Editing an antibody Fv against a thioredoxin family protein

The target is a thioredoxin family protein from the PVC group: MSKTYQIHVFGKPGCDKCHTLNGRLDDLLQEAEWADFEKLYHDLETENGLVEFCEAECLNPQRVPGFYISKANPATGEQEPLPNPQPGSAEAPGGASALYTWLGLQTDYSGAGRGVITPRMIEAVLRQAKAL

The starting antibody Fv, numbered sequentially along each chain: VH: QVQLQQSGAELVKPGASVKISCKASGVTITFYAFNWVKQRPGKGLEWIGQIRTESGYTNYNGKFKGKATLTADKSSSTAYMQLSSLSSEDSAVYFCAREDLSNFYSGMDYWGQGTSVTVSS VL: DIQMTQTTSSLSASLGDRVTISCRASQDIGYEVNWYQQKPDGTVKLLIYYASRLQSGVPSRFSGSGSGTDYSLTISNLEQEDIATYFCQQDYSRTSTFGGGTKLEIK

Modelled complex:
């Protein structure tokens, strides 16, 4: 039986930052605070992973790794992406690392983002998911 | 405007327990944590743990598991730290400090004045 | 646990000097470094967060820099009020840690 929330991660096998994000998520999801979340990894070098990536919309292939959060619809049981509450806003949590449409993060390789998705950034998004 | 006021100095005997309070006033943010920090005389700062007020969840430095217990009263914006089975090594100044959890980038932006705990026979 | 090392425990400088205090993490911490000032009376104040962002109300002579494992705090044009002990802190991990501190004295 799937968890209430799913974290849909997109990455590649040869990507050090992707391995780092996966490890950070695995460590965080051992905490009781995030017990309602599970991680789903989508490998962009597979056909199925690429399809999931294209269907996620808003994820930039030049900005991997990235992830979005989905929540189970209580009426249907189906996972539905959680919306970014302030799409395109400069005031949205995460700034340039924020996805446009969905609640989630992508890697910001500019000087501002410095190519980093930290455990603190992840937890801020998870906290927001539970408040939606 | 944000101010953290800690309870007064404590003089206690070995083996006893003590409970220190930290009251935040002027808080306008929804998601924040209280951090607790130990400083022995002439020594550096040592992080004890934190409690997140919105959820009640805690994290501890492993060294302080079983020694420190963190609680909070969200309605009064007050955090508590209980130290148990006190020994001379627990004699220190204990600080509380606030951390804004709404932002990606934050430090412990407001600190209490510190509470001196002296364990003596 | 992530260790934060400040190899210089004490540092002397003259008024007006430029002073740099170093901090090294035992692993990459993704700019999740904060810097604190503890005055001789014991009061503690946040100076810099996220490696380089200046906290509101802190004089612009304070700045932070670094990446990966190596970070530093710089004080330009040192003033008498800057006599203090300076601590770095990582909050990358859920178990935060401080460096050992660097005591700054005026010659």
């Amino acid at each position: 039986m799937s968890k209430t929330y799913q974290i849909h991660v997109f990455g590649k096998p040869g990507c050090d930052k992707c391995h780092t994000l996966n490890g950070r998520l695995d460590d965080l999801l051992q905490e009781a605070e995030w017990a309602d979340f599970e991680k789903l990894y989508h490998d962009l070098e597979t056909e199925n992973g690429l399809v999931e990536f294209c269907e996620a919309e808003c994820l930039n292939p030049q900005r991997v790794p990235g992830f979005y959060i989905s929540k189970a619809n209580p009426a249907t049981g189906e996972q539905e992406p959680l919306p970014n509450p302030q799409p395109g806003s400069a005031e949205a949590p995460g700034g340039a690392s924020a996805l446009y449409t969905w609640l989630g993060l992508q890697t910001d390789y500019s000087g501002a983002g410095r190519g980093v998705i930290t455990p603190r950034m992840i937890e801020a998004v998870l906290r927001q998911a539970k408040a939606l | 405007q944000v101010q953290l006021q800690q309870s007064g100095a404590e003089l206690v005997k070995p083996g006893a327990s003590v409970k220190i309070s930290c009251k935040a006033s002027g808080v306008t943010i929804t998601f924040y944590a209280f951090n607790w920090v130990k400083q022995r005389p002439g020594k550096g700062l040592e992080w004890i743990g934190q409690i997140r007020t919105e959820s009640g969840y805690t994290n501890y430095n492993g060294k302080f598991k079983g020694k420190a217990t963190l609680t909070a009263d969200k309605s009064s914006s007050t955090a508590y730290m209980q130290l148990s089975s006190l020994s001379s090594e627990d004699s220190a100044v204990y600080f509380c400090a606030r951390e804004d959890l709404s932002n990606f980038y934050s430090g412990m932006d407001y600190w209490g004045q510190g509470t001196s705990v002296t364990v003596s026979s | 646990d992530i260790q934060m090392t400040q190899t210089t425990s004490s540092l002397s400088a003259s008024l007006g000097d430029r002073v740099t205090i170093s901090c090294r993490a035992s692993q990459d911490i993704g700019y999740e470094v904060n810097w604190y000032q503890q005055k001789p009376d014991g009061t503690v104040k946040l100076l810099i967060y996220y490696a380089s962002r200046l906290q509101s109300g802190v004089p612009s002579r304070f700045s932070g820099s670094g990446s990966g494992t190596d970070y530093s705090l710089t004080i330009s044009n040192l003033e008498q009020e800057d006599i203090a002990t300076y601590f770095c802190q990582q909050d990358y991990s859920r178990t935060s840690t401080f460096g050992g501190g660097t005591k700054l004295e005026i010659k």

All structures and binding changes described here are predictions, not measurements.

What does H:F104Q do in CDR-H3 of the heavy chain (H:)? Predicted affinity falls steeply. The phenylalanine rests against the target's P93, G94 and M121 (target residues carry no prefix), while the glutamine variant has no reliable modelled pose. A polar amide is probably a poor match for this largely nonpolar patch, and the parent sequence stays unchanged.

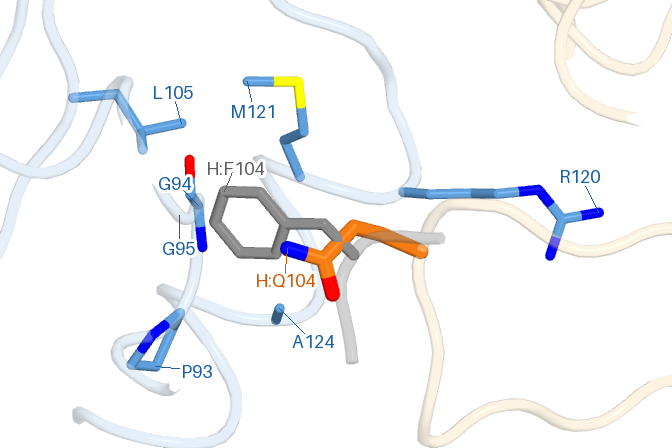
H:F104Q near P93, G94 and M121, with the old side chain gray, the new one orange and target residues blue. Dashes in these pictures mark polar contacts in a single prediction; the text goes by what most predictions agree on, which may be fewer bonds.

How does H:E54D fare in CDR-H2? It outperforms the parent sequence in silico. The glutamate has no stable contact with the target, but the aspartate forms a salt bridge with R127. The charge is the same, so the shorter side chain probably places it better. This variant becomes the parent sequence.

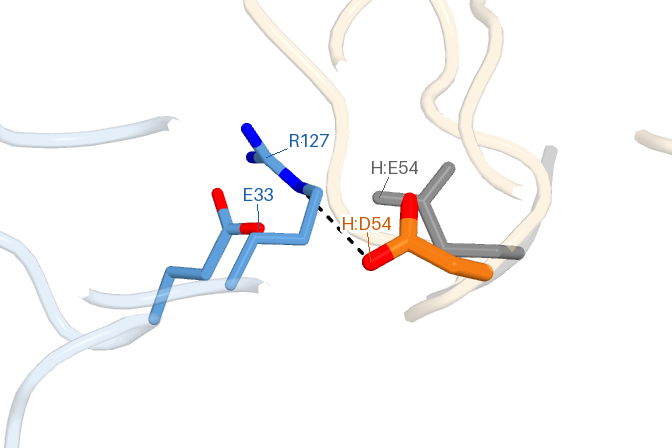
H:E54D with the target's E33 and R127.

What about L:G30E/L:Y92L on the light chain (L:)? Predicted affinity rises, and both edits are carried forward. In CDR-L1, a glycine that only grazes V116 and T118 becomes a glutamate that lies against V116 and forms a salt bridge with R24. In CDR-L3, leucine gives up the tyrosine's hydrogen bond to R24 and most of its packing on R24 and P119. The new charge pair may outweigh these losses, but neither edit is tested alone.

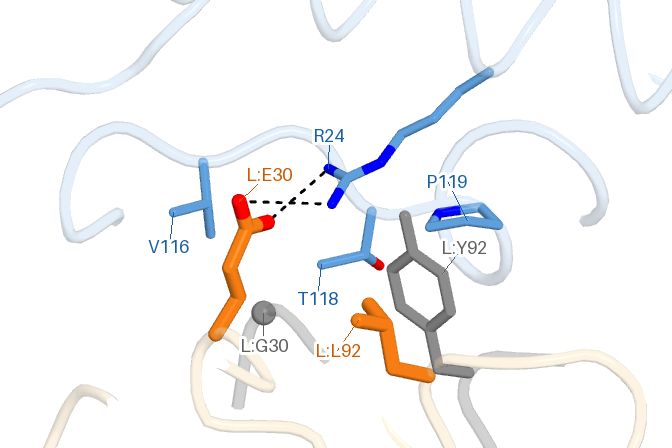
L:G30E/L:Y92L with R24, V116, T118 and P119.

What happens with L:Y31G in CDR-L1? Predicted affinity holds steady, so the parent sequence is retained. The tyrosine's packing against R114 all but vanishes, as does the hydrogen bond from L:S52 to R114. However, L:Y50 now leans on that arginine and the backbone of L:G66 hydrogen-bonds to it, which may compensate.

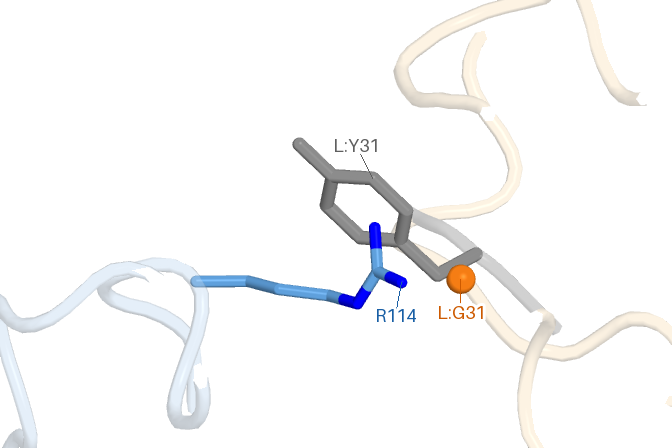
L:Y31G beside the target's R114.

How does H:F104L/L:R94K compare? It ties with the parent sequence in silico and is not adopted. Leucine keeps the phenylalanine's contacts with P93, G94, L105 and M121, though not those with A124 and V125. In CDR-L3, lysine preserves the arginine's salt bridges with E31 and E123. Each edit conserves the basic chemistry, which may explain the tie.

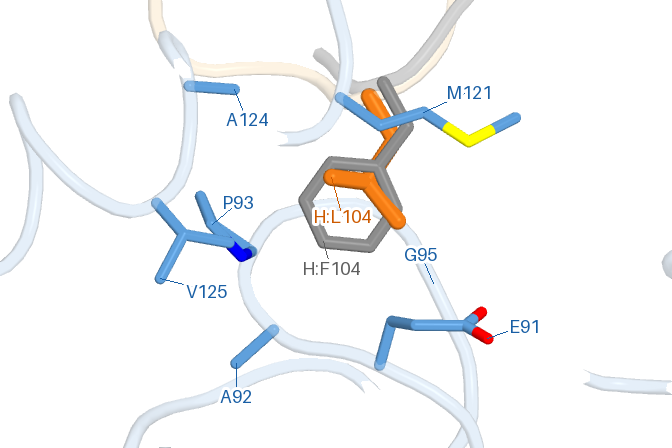
H:F104L near P93, M121, A124 and V125.

What comes of H:F104Y/L:Y31F? Predicted affinity is essentially unchanged, and the parent sequence stands. Tyrosine at H:104 covers the same patch as phenylalanine except for G94, and L:F31 meets R114 as the tyrosine did. Both rings remain, and moving a hydroxyl seems to matter little.

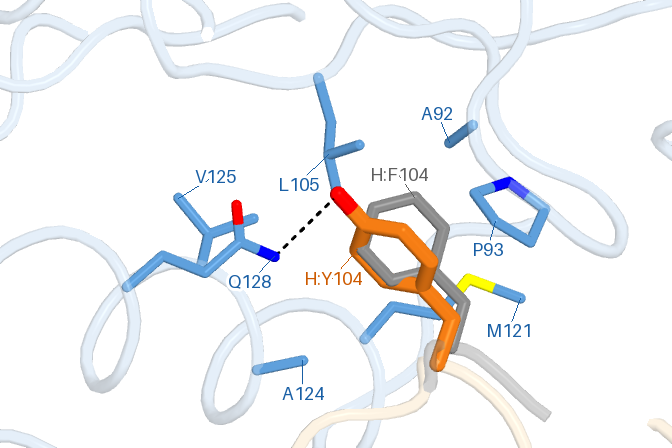
H:F104Y near P93, L105, M121 and A124.

And H:F104I/H:Y105R/L:Y31T? This variant underperforms in silico and is dropped. Isoleucine reaches G94, M121 and A124 but loses P93, L105 and V125. Arginine at H:105 only skims the target, as the tyrosine did, and threonine at L:31 still touches R114. Thinner packing at H:104 or extra positive charge near an arginine-rich surface could be responsible, but the effects cannot be separated.

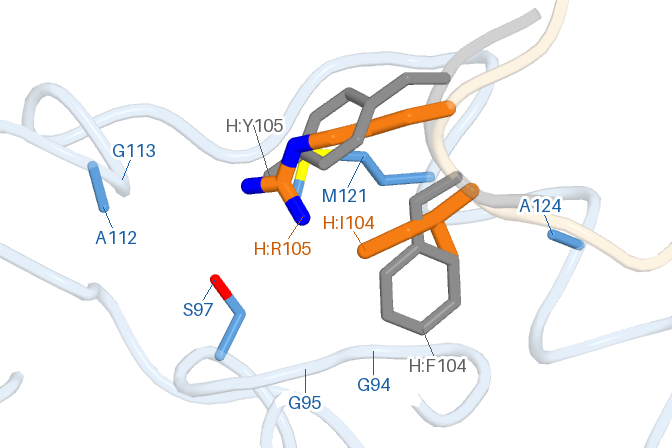
H:F104I/H:Y105R with G94, A112, G113, M121 and A124.

Where does H:Y105H/L:Y31W/L:E32G lead? Predicted affinity falls sharply, and the edits are discarded. Histidine makes only glancing contacts, while tryptophan lies against R114 and V116. Glycine at L:32 removes the glutamate's hydrogen bond to T118 and its packing on T118 and R120. The pose shifts, with H:F31 leaving R127 and A131. Losing L:E32 is a plausible cause, though the bulky tryptophan could contribute.

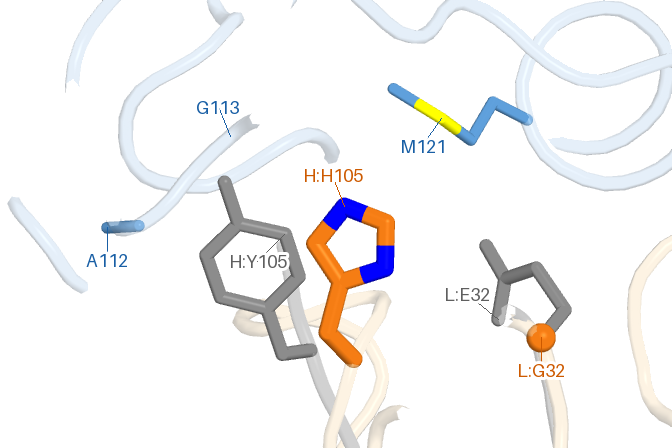
H:Y105H/L:E32G with A112, G113 and M121, the old binder laid onto the new pose.

What is the effect of H:S106D/L:Y31H? It underperforms badly in silico, leaving the parent sequence in place. Beforehand, the CDR-H3 serine has no lasting target contact and the tyrosine rests on R114. Afterward there is no dependable pose, so contacts cannot explain the result. Since L:31 tolerates even glycine, the new charge at H:106 is a suspect, but an unproven one.

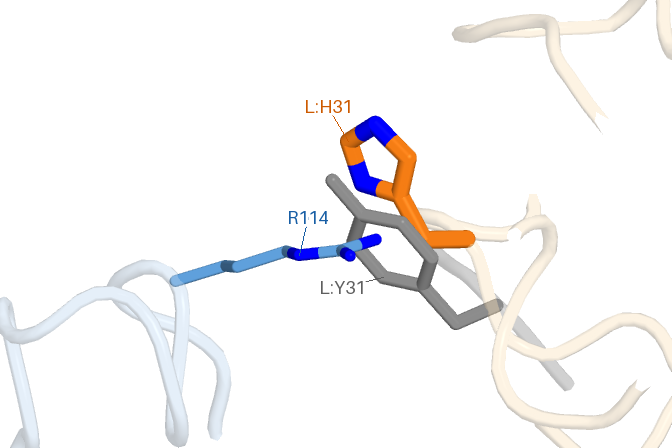
L:Y31H beside the target's R114.

What does L:R94K do alone? Predicted affinity stays level, and the edit is not kept. Lysine pairs with E31 and E123 just as arginine does, and also packs against E31. Either positive side chain appears to suit these acidic residues.

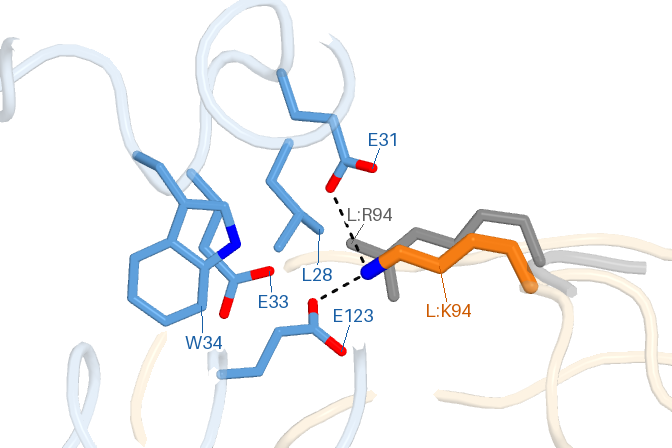
L:R94K with the target's E31, E33 and E123.

How about H:F31L/H:F104L/L:Y31G? Predicted affinity rises, making this the new parent sequence. In CDR-H1, leucine keeps the phenylalanine's contacts with R127 and A131. Leucine at H:104 settles on A92, L105 and M121, a smaller footprint than before. As L:31 largely lets go of R114, L:Y50 packs against R114 and M121, and H:D54 adds packing on R127. The smaller side chains may let their neighbors fit more closely. H:F104L and L:Y31G appeared earlier in neutral variants, but H:F31L is never isolated, so the gain belongs to the combination.

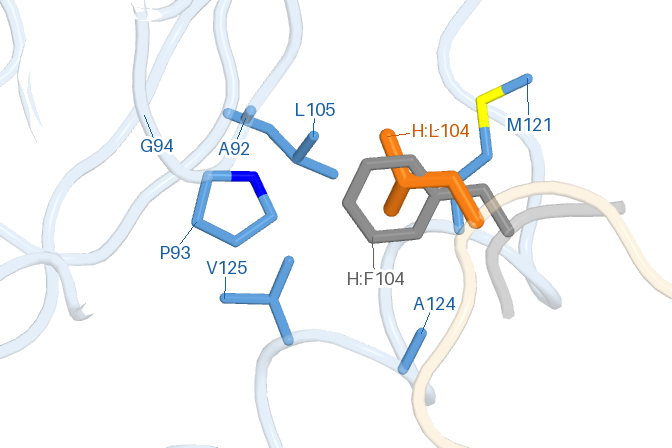
H:F104L near A92, L105 and M121.

What does L:R94K do in this new background? It again performs on par in silico, and arginine stays. Here the arginine pairs with E31, whereas lysine also reaches E123, and H:S106 gains a hydrogen bond to R120. These extra contacts bring no clear predicted benefit.

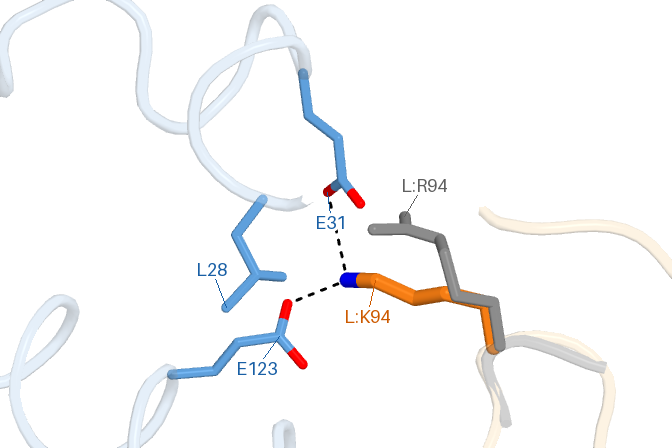
L:R94K with the target's L28, E31 and E123.

What follows from H:L31S/H:L101K/H:S102D? Predicted affinity falls a long way, and the variant is set aside. Serine at H:31 loses A131 and scarcely reaches R127. In CDR-H3, lysine trades the leucine's packing on R127 for a position near the like-charged R120, and the backbone hydrogen bond from H:102 to Q128 disappears. Lost nonpolar contact and charge repulsion may both contribute.

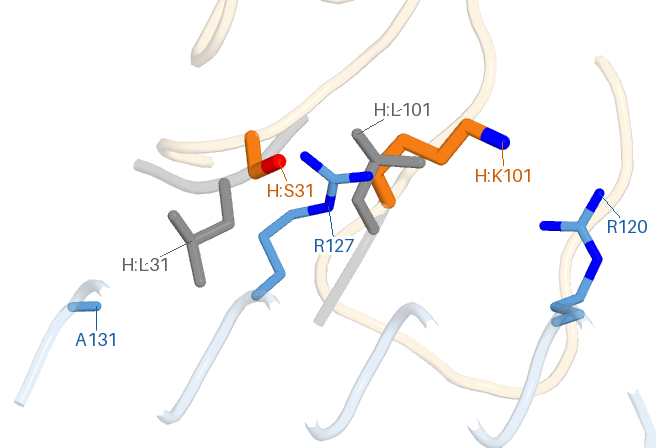
H:L31S/H:L101K with R120, R127 and A131.

How does H:R52D/H:L104G/L:L92M fare? It heavily underperforms in silico and is not carried forward. In the parent sequence, H:R52 forms a salt bridge with E33 and lies against R127, H:L104 covers A92, L105 and M121, and L:L92 touches T118. The variant yields no trustworthy pose. Reversing the charge beside E33 and removing the side chain at H:104 are both plausible causes, and the methionine's role is unknown.

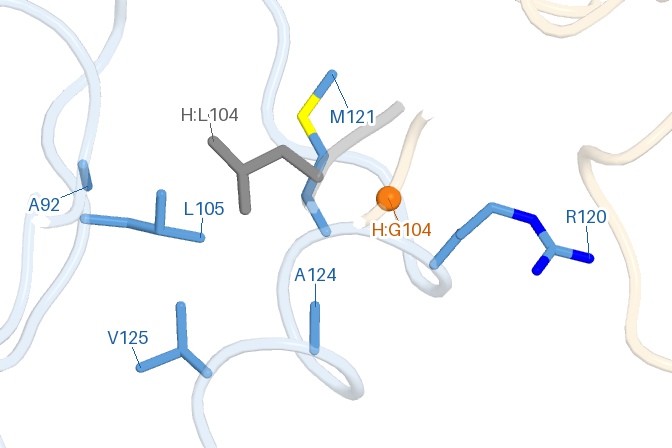
H:L104G near A92, L105 and M121, the variant laid onto the earlier design's pose.

The best design combines H:F31L/H:E54D/H:F104L with L:G30E/L:Y31G/L:Y92L. It far outperforms the starting Fv in silico, and its interface is predicted with confidence.

Its sequence is: VH: QVQLQQSGAELVKPGASVKISCKASGVTITLYAFNWVKQRPGKGLEWIGQIRTDSGYTNYNGKFKGKATLTADKSSSTAYMQLSSLSSEDSAVYFCAREDLSNLYSGMDYWGQGTSVTVSS VL: DIQMTQTTSSLSASLGDRVTISCRASQDIEGEVNWYQQKPDGTVKLLIYYASRLQSGVPSRFSGSGSGTDYSLTISNLEQEDIATYFCQQDLSRTSTFGGGTKLEIK

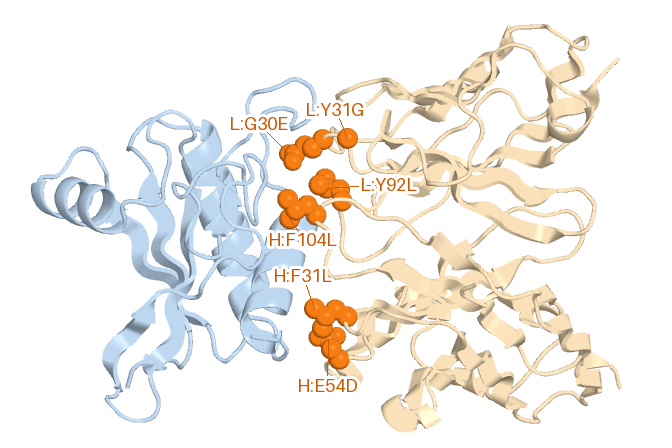
The final complex, with the target pale blue, the binder pale orange and side chains that differ from the start as orange spheres.

Against this target, the predictions favor acidic side chains facing the arginines: H:D54 at R127, L:E30 at R24, and H:E99 and L:D91 at R120, with L:E32 hydrogen-bonding to nearby T118. The target's glutamates suit positive partners, with H:R52 at E33 and either arginine or lysine at L:94 beside E31.

The predictions also favor a sizable hydrophobic residue at H:104, such as leucine, phenylalanine or tyrosine, against L105 and M121. Leucines at H:31 and H:101 pack on R127, and L:31 can be glycine, with L:Y50 covering R114 instead. The clearest thing to avoid is glutamine at H:104. Glycine at H:104 or L:32, aspartate at H:52 or H:106, and positive charge at H:101 or H:105 also look unfavorable, though each is seen only alongside other edits.